# The interface between a minibinder and a DUF302 protein

The starting design was a 63-residue minibinder whose two helices and connecting loop lay against a DUF302 domain-containing protein from a Candidatus Woesearchaeota archaeon.

Target sequence: MLQQQQMIEWTKLYIQSKDAFLKEIQNLSQNEEWHLIANLKNGTRRLYLAQEHLNTEILLPKLGTEPVFVIVNNSKQSFNELVDHWNELKTFPKLCIVFVNPDSDLEKKWLIYPYTHDRISDPQSLKLGLKTLFETVRETK

Starting design: MDEEEIKKIIMMIIFKLVQLLGEFFDDNPNITIKIIFAFYRFVKYFLKEDSEDRRRRRRRRRR

Structure prediction before any mutation:
């Protein structure tokens, strides 16, 4: 299980790796509200929040119209929080939640875009699809 | 492979495709959605074409 500062460092490396091809990012910054901010060359930004376990009570008031990435450990607690608050989370088109476990010998992360996944899935299959993705990465204790 | 297992595989492919496209188009999810639905139409077209080819082969006898 990653601690919050370790998650921030993981996230920084992830952002840099993702940006290696397109080079959209002008710089990275941070403030008291967001653990990382990717300031893009086109004048927009991406906002990053690290939580050891997904906490929608803290997250939901922070969400708006800008892209937000929430980095969490791949824990059952975080998965249950995602499922239990899906109807609220799916209303934010630019929200992504990233579940990580660097110690997984399978996949080391999976991503969910609640707005997009909800609109492309039939409701009966959605929970099964989410559970399948959760199981692709070793569970964090 | 039964029908339910095929549905699970298709669902996983679609969810993985959303992950890939979402990372690319994170500021415009409508682009990701459009591409996913284009993929659905493409898969449906090929499955329909294969099914129709089998029916044509069964019905090509004339009386």
């Amino acid at each position: 299980m990653l601690q919050q500062q370790q998650m921030i460092e993981w996230t920084k490396l992830y952002i840099q790796s993702k940006d290696a091809f397109l080079k959209e990012i002008q710089n990275l910054s941070q403030n008291e509200e967001w653990h990382l901010i990717a300031n893009l060359k086109n004048g927009t930004r991406r906002l990053y929040l690290a939580q050891e376990h997904l906490n929608t009570e803290i997250l939901l008031p922070k969400l708006g119209t800008e892209p937000v990435f929430v980095i969490v450990n791949n824990s059952k607690q975080s998965f249950n929080e995602l499922v239990d608050h899906w109807n609220e989370l799916k209303t934010f088109p630019k929200l992504c939640i990233v579940f990580v476990n660097p110690d997984s010998d399978l996949e080391k992360k999976w991503l969910i875009y609640p707005y997009t996944h909800d609109r492309i899935s039939d409701p009966q299959s959605l929970k099964l699809g989410l559970k399948t993705l959760f199981e692709t990465v070793r569970e964090t204790k | 492979m039964d029908e339910e297992e095929i549905k699970k595989i298709i669902m996983m492919i679609i969810f993985k495709l959303v992950q890939l496209l979402g990372e690319f188009f994170d500021d415009n999810p409508n682009i990701t959605i459009k591409i996913i639905f284009a993929f659905y139409r493409f898969v449906k077209y090929f499955l329909k074409e294969d099914s129709e080819d089998r029916r044509r082969r069964r019905r090509r006898r004339r009386r």

The binder's first helix ran from target Leu128 and Thr132, past His117 and Leu133, to Leu111 and Tyr113. Its loop met target Lys18 and Arg46, and its second helix covered target Tyr115 through Ile120. All structures and binding effects described here were computed, and none was measured.

## The first helix and its flanks

The first design carried p.Gly22Met, at a glycine whose backbone hydrogen-bonded to target Tyr113. Set against the start, its predicted binding was far superior, and it became the running best. Methionine rested against that tyrosine, probably burying aromatic surface that glycine could not cover.

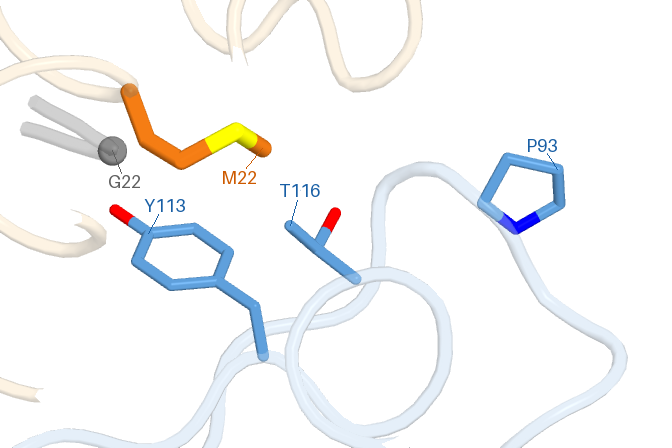
The p.Gly22Met site, with the old residue gray, the new one orange, and target Pro93, Tyr113 and Thr116 blue. In every panel, a dashed line is a polar contact in that particular model; a bond that most other predictions lack is treated as absent in the text.

The next design combined p.Met11Gln, p.Thr32Val and p.Arg60Leu. The methionine had touched target Ser125 and the threonine Thr116, while the arginine had no steady partner. It was predicted to perform worse than the running best. Glutamine added a hydrogen bond to target Ser121 and valine stayed on Thr116, but binder Asp27 lost its salt bridge to target Arg46, a possible cost.

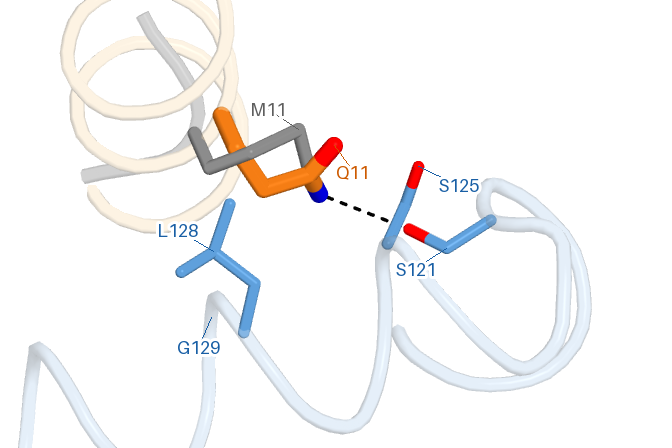
Mutation p.Met11Gln beside target Ser121, Ser125, Leu128 and Gly129.

Mutation p.Glu23Asn, at a glutamate lying against target Lys18, left a weaker binder in the prediction. Asparagine scarcely reached the lysine, suggesting that length, negative charge or both mattered here.

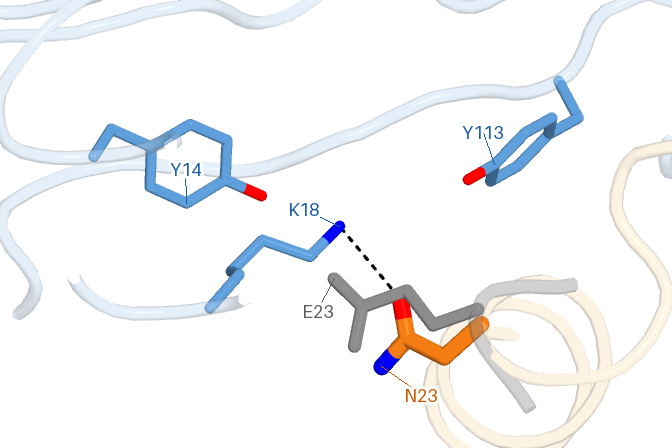
Mutation p.Glu23Asn with target Tyr14, Lys18 and Tyr113.

Mutations p.Ile14Gln, p.Phe15Leu and p.Ile33Gln came together. Binder Ile14 had grazed target Ile120, Phe15 had nestled among target Ile112, His117, Leu126 and Leu133, and Ile33 had covered target Thr116, Arg119 and Ile120. The predicted effect was greatly reduced binding. No reliable placement emerged; lost hydrophobic bulk was a plausible cause, although no single mutation could be blamed.

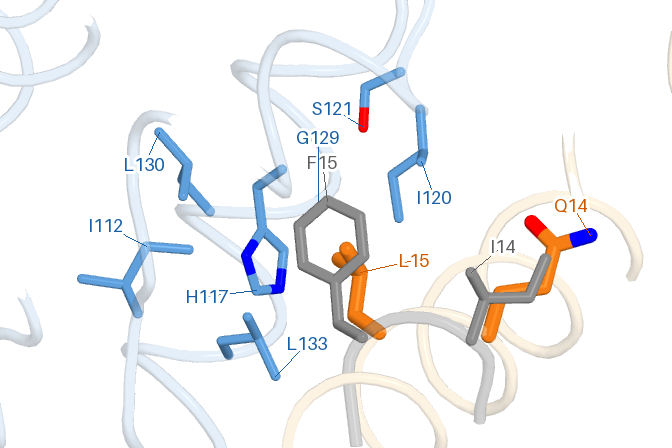
Mutations p.Phe15Leu and p.Ile14Gln near target Ile112, His117, Ile120 and Leu133.

Another design joined p.Ile33Met, at that same isoleucine, with p.Lys7Leu, at the fringe of target Leu128, and p.Arg60Glu, outside the interface. Compared with the running best, its computed binding was inferior. Leucine engaged target Leu128, but methionine kept only Arg119, perhaps fitting the target helix less snugly than branched isoleucine.

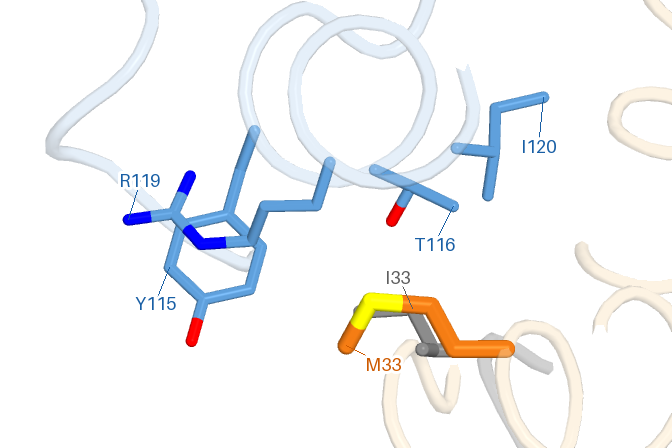
Mutation p.Ile33Met against target Tyr115, Thr116, Arg119 and Ile120.

## The middle of the first helix

The following design carried p.Phe15Met, p.Gln19Glu and p.Arg61Phe. The phenylalanine had occupied the pocket beside target His117, the glutamine had touched target Leu111, and the arginine lay outside the interface. The variant performed better in the prediction and became the running best. Methionine met target Trp110, Leu111 and Leu133, while glutamate formed salt bridges with target Lys18 and Lys109 and a hydrogen bond with Tyr14. Binder Phe61 found no partner. Charge pairing was a likely contributor, though it was not isolated.

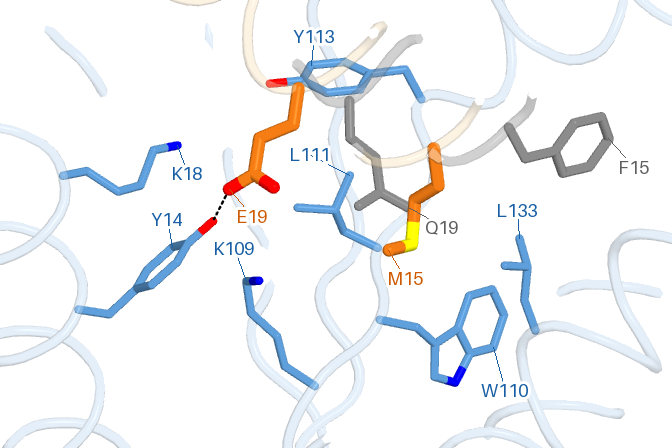
Mutations p.Phe15Met and p.Gln19Glu with target Tyr14, Lys18, Lys109, Trp110 and Leu111.

Mutation p.Met22Phe replaced the methionine on target Tyr113 and left a far weaker predicted binder. The complex could not be modelled with confidence; a rigid ring may not have fitted where a flexible chain did.

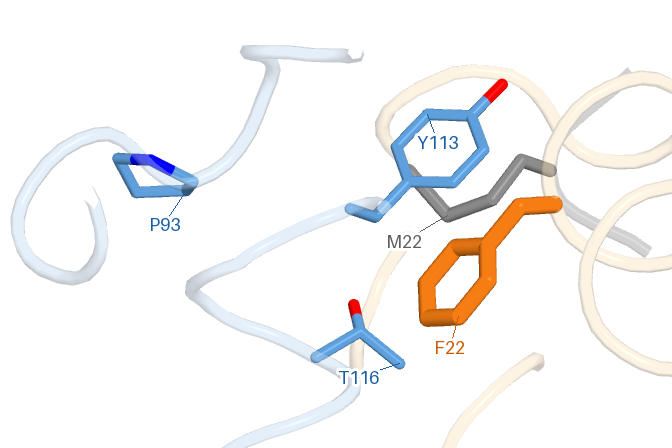
The p.Met22Phe variant laid onto the earlier pose, with target Pro93, Tyr113 and Thr116.

Mutations p.Met12Arg, p.Glu19Met and p.Met22Leu altered residues contacting, respectively, target Glu107 and Thr136, Lys18 and Lys109, and Tyr113. Together they were predicted to reduce binding sharply. No dependable structure resulted, so loss of the glutamate's salt bridges remained only a candidate explanation.

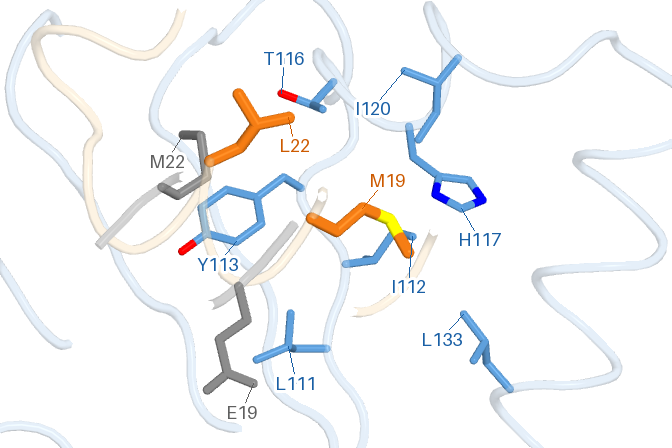
Mutations p.Glu19Met and p.Met22Leu laid onto the earlier pose, near target Leu111, Tyr113 and His117.

Next came p.Met15Phe, p.Glu19Met and p.Ile33Ala, whose old side chains had met, in turn, target Trp110 and Leu111, the target lysines, and the target helix around Arg119. Against the running best, predicted binding was far inferior. The binder shifted: phenylalanine returned to its pocket, the new methionine took over target Trp110 and Leu111, and alanine reached only Thr116. Lost charge pairing and hydrophobic cover probably both contributed.

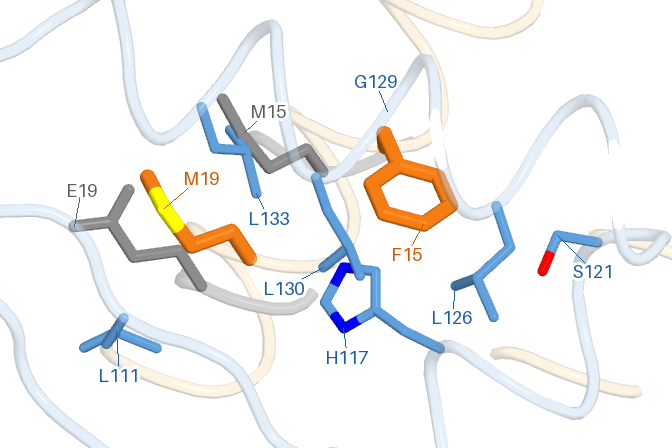
Mutations p.Met15Phe and p.Glu19Met near target Leu111, His117 and Leu133, with the old binder laid onto the new pose.

Mutations p.Glu19Ser, p.Met22Gln and p.Tyr40Phe changed the partners of target Lys18 and Lys109, Tyr113, and Ile120, respectively. The variant was predicted to perform far worse than the running best. Serine hydrogen-bonded to the target Leu111 backbone and glutamine to target Thr116. These bonds apparently did not repay the missing salt bridges and the lost hydrogen bond to the target Ile120 backbone, which phenylalanine, lacking a hydroxyl, could not make.

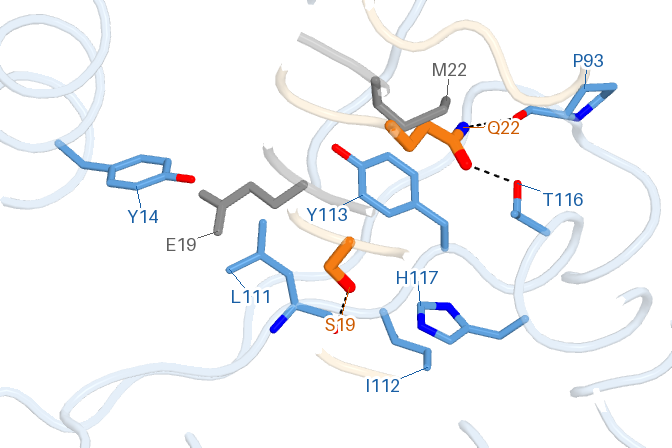
Mutations p.Glu19Ser and p.Met22Gln with target Tyr14, Leu111, Tyr113 and Thr116.

Made alone, p.Met11Gln, at a methionine now against target Gly129, left an about equally good predicted binder and was not kept. Glutamine hydrogen-bonded to that glycine's backbone and touched target Leu133, while binder Met15 left target Trp110 and Leu111 for Ile112. Gains and losses may have cancelled.

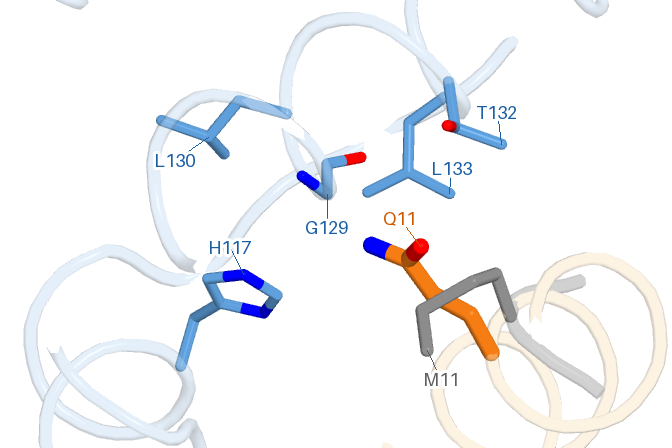
Mutation p.Met11Gln beside target His117, Gly129 and Leu133.

## The loop and its adjoining helices

Mutations p.Lys8Glu, p.Asp27His and p.Asn30Arg replaced a lysine on target Thr132, an aspartate paired with target Arg46, and an asparagine brushing target Tyr115. The predicted effect was reduced binding. Histidine contacted target Arg46, Phe69 and Tyr113, glutamate moved to target Leu128, and the new arginine found no lasting partner. Binder Lys16 came near target Lys109, so repulsion may have contributed, but the contacts gave no clear explanation.

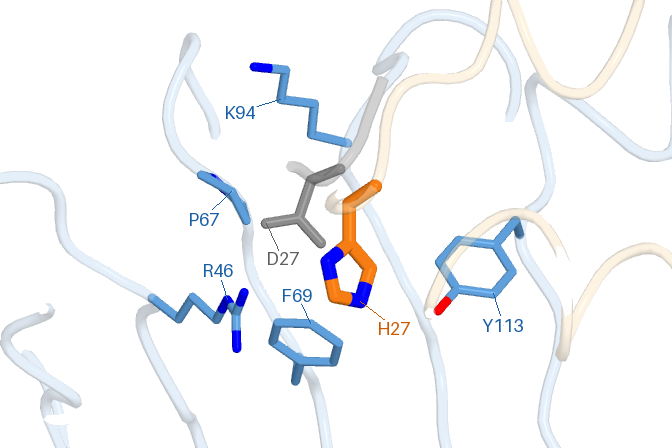
Mutation p.Asp27His among target Arg46, Pro67, Phe69 and Tyr113.

Another design combined p.Met11Gln, beside target Gly129, with p.Glu19Gln and p.Met22Gly, at the partners of the target lysines and Tyr113. Set against the running best, its modelled binding was far inferior. The binder moved, its Gln11 only skirted the target, and Gln19 and Gly22 resumed their original hydrogen bonds. Since p.Met11Gln alone had been neutral, the two reversions were the likelier cause.

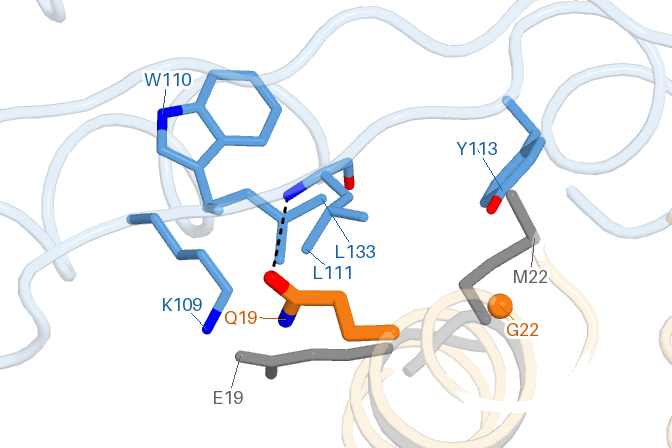
Mutations p.Glu19Gln and p.Met22Gly near target Lys109, Leu111 and Tyr113, with the old binder laid onto the new pose.

Mutations p.Lys16Phe, p.Glu19Met and p.Ile36Val changed residues that had paired with target Glu107, bridged the target lysines and touched target Ile120, respectively. The variant performed far worse than the running best in the prediction. It had no trustworthy bound structure, though removing complementary charges was a plausible cause.

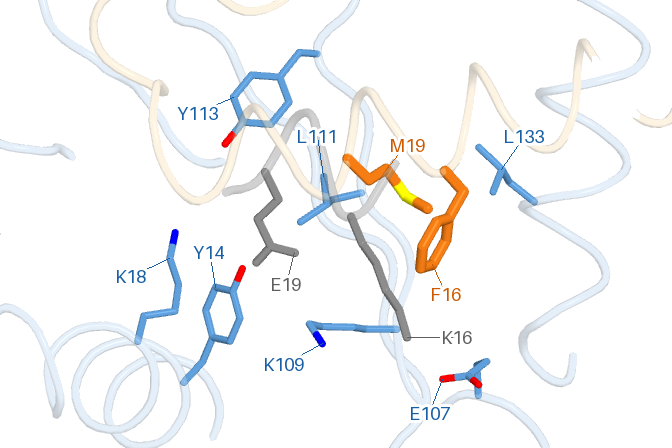
Mutations p.Glu19Met and p.Lys16Phe with target Lys18, Glu107 and Lys109.

Mutation p.Lys44Arg, at a residue without stable target contact, left predicted binding essentially unchanged and was not retained. Arginine also stayed clear of the target, presumably making this exchange of like charges immaterial.

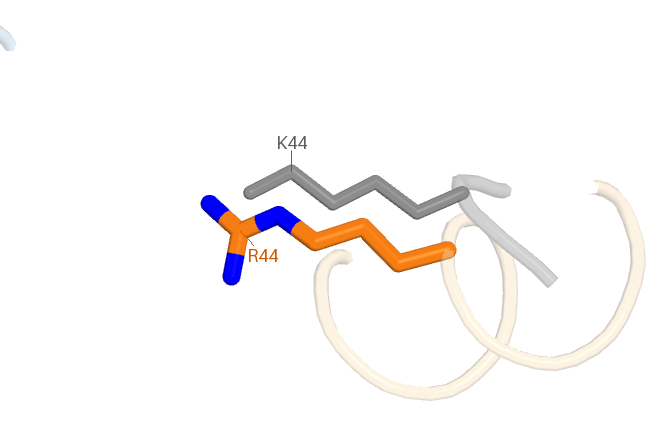
Mutation p.Lys44Arg, with no target residue near enough to draw.

Mutations p.Met12Lys, p.Met15Trp and p.Asp27Tyr were made together. Binder Met12 had touched target Glu107 and Thr136; Met15, target Trp110, Leu111 and Leu133; and Asp27, target Arg46 and Pro67. The combination was predicted to enhance binding and became the running best. Tryptophan lay among target Ile112, His117, Gly129, Leu130 and Leu133 and hydrogen-bonded to the Leu111 backbone. Tyrosine covered target Arg46, Phe69 and Tyr113, and lysine met target Thr132 and Thr136. The larger rings probably buried more surface, although the contributions were not separated.

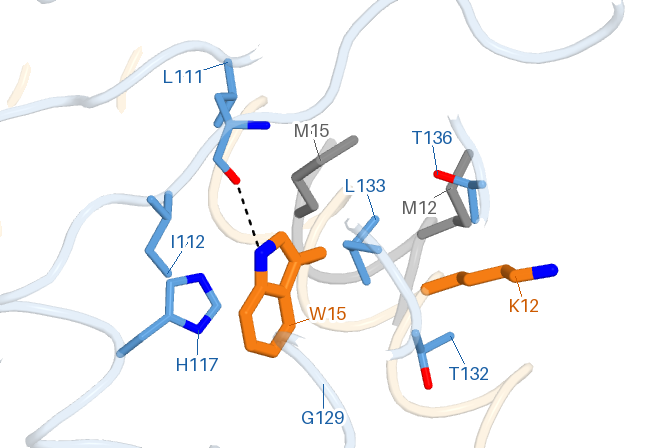
Mutations p.Met15Trp and p.Met12Lys with target Leu111, His117, Thr132, Leu133 and Thr136.

## The interface as a whole

That design was the overall best, with a confidently modelled interface and far better predicted binding than the start. It carried p.Met12Lys, p.Phe15Trp, p.Gln19Glu, p.Gly22Met, p.Asp27Tyr and p.Arg61Phe.

Final design: MDEEEIKKIIMKIIWKLVELLMEFFDYNPNITIKIIFAFYRFVKYFLKEDSEDRRRRRRRFRR

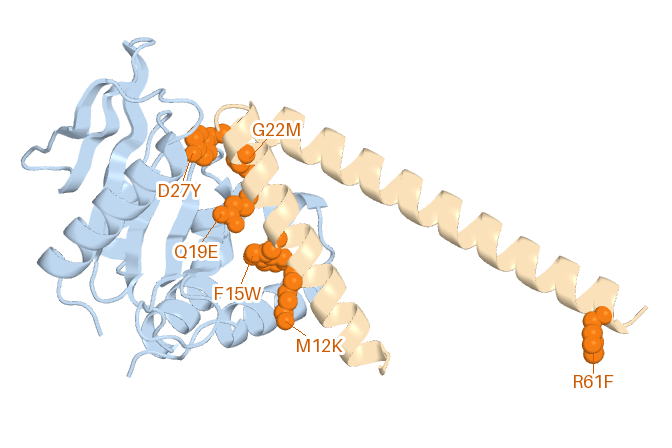
The final complex, with the target pale blue, the binder pale orange, and side chains differing from the start as orange spheres.

The predictions most clearly favored a flexible, hydrophobic methionine at binder position 22, against target Tyr113; glycine and phenylalanine each fared far worse. They also favored glutamate over asparagine at 23, and glutamate at 19 near target Lys109. Every design that replaced binder Glu19 fell sharply, although each carried other mutations.

On the evidence of combined mutations, the predictions favored a large hydrophobic residue at binder position 15, where tryptophan also offered a hydrogen bond, together with tyrosine at 27 and lysine at 12. They supported keeping binder Ile33, Ile36 and Tyr40 around target Ile120, whereas binder positions 44, 60 and 61 stayed outside the interface. The changes to avoid were neutralizing the acids facing the target lysines and making the central hydrophobic side chains small or polar.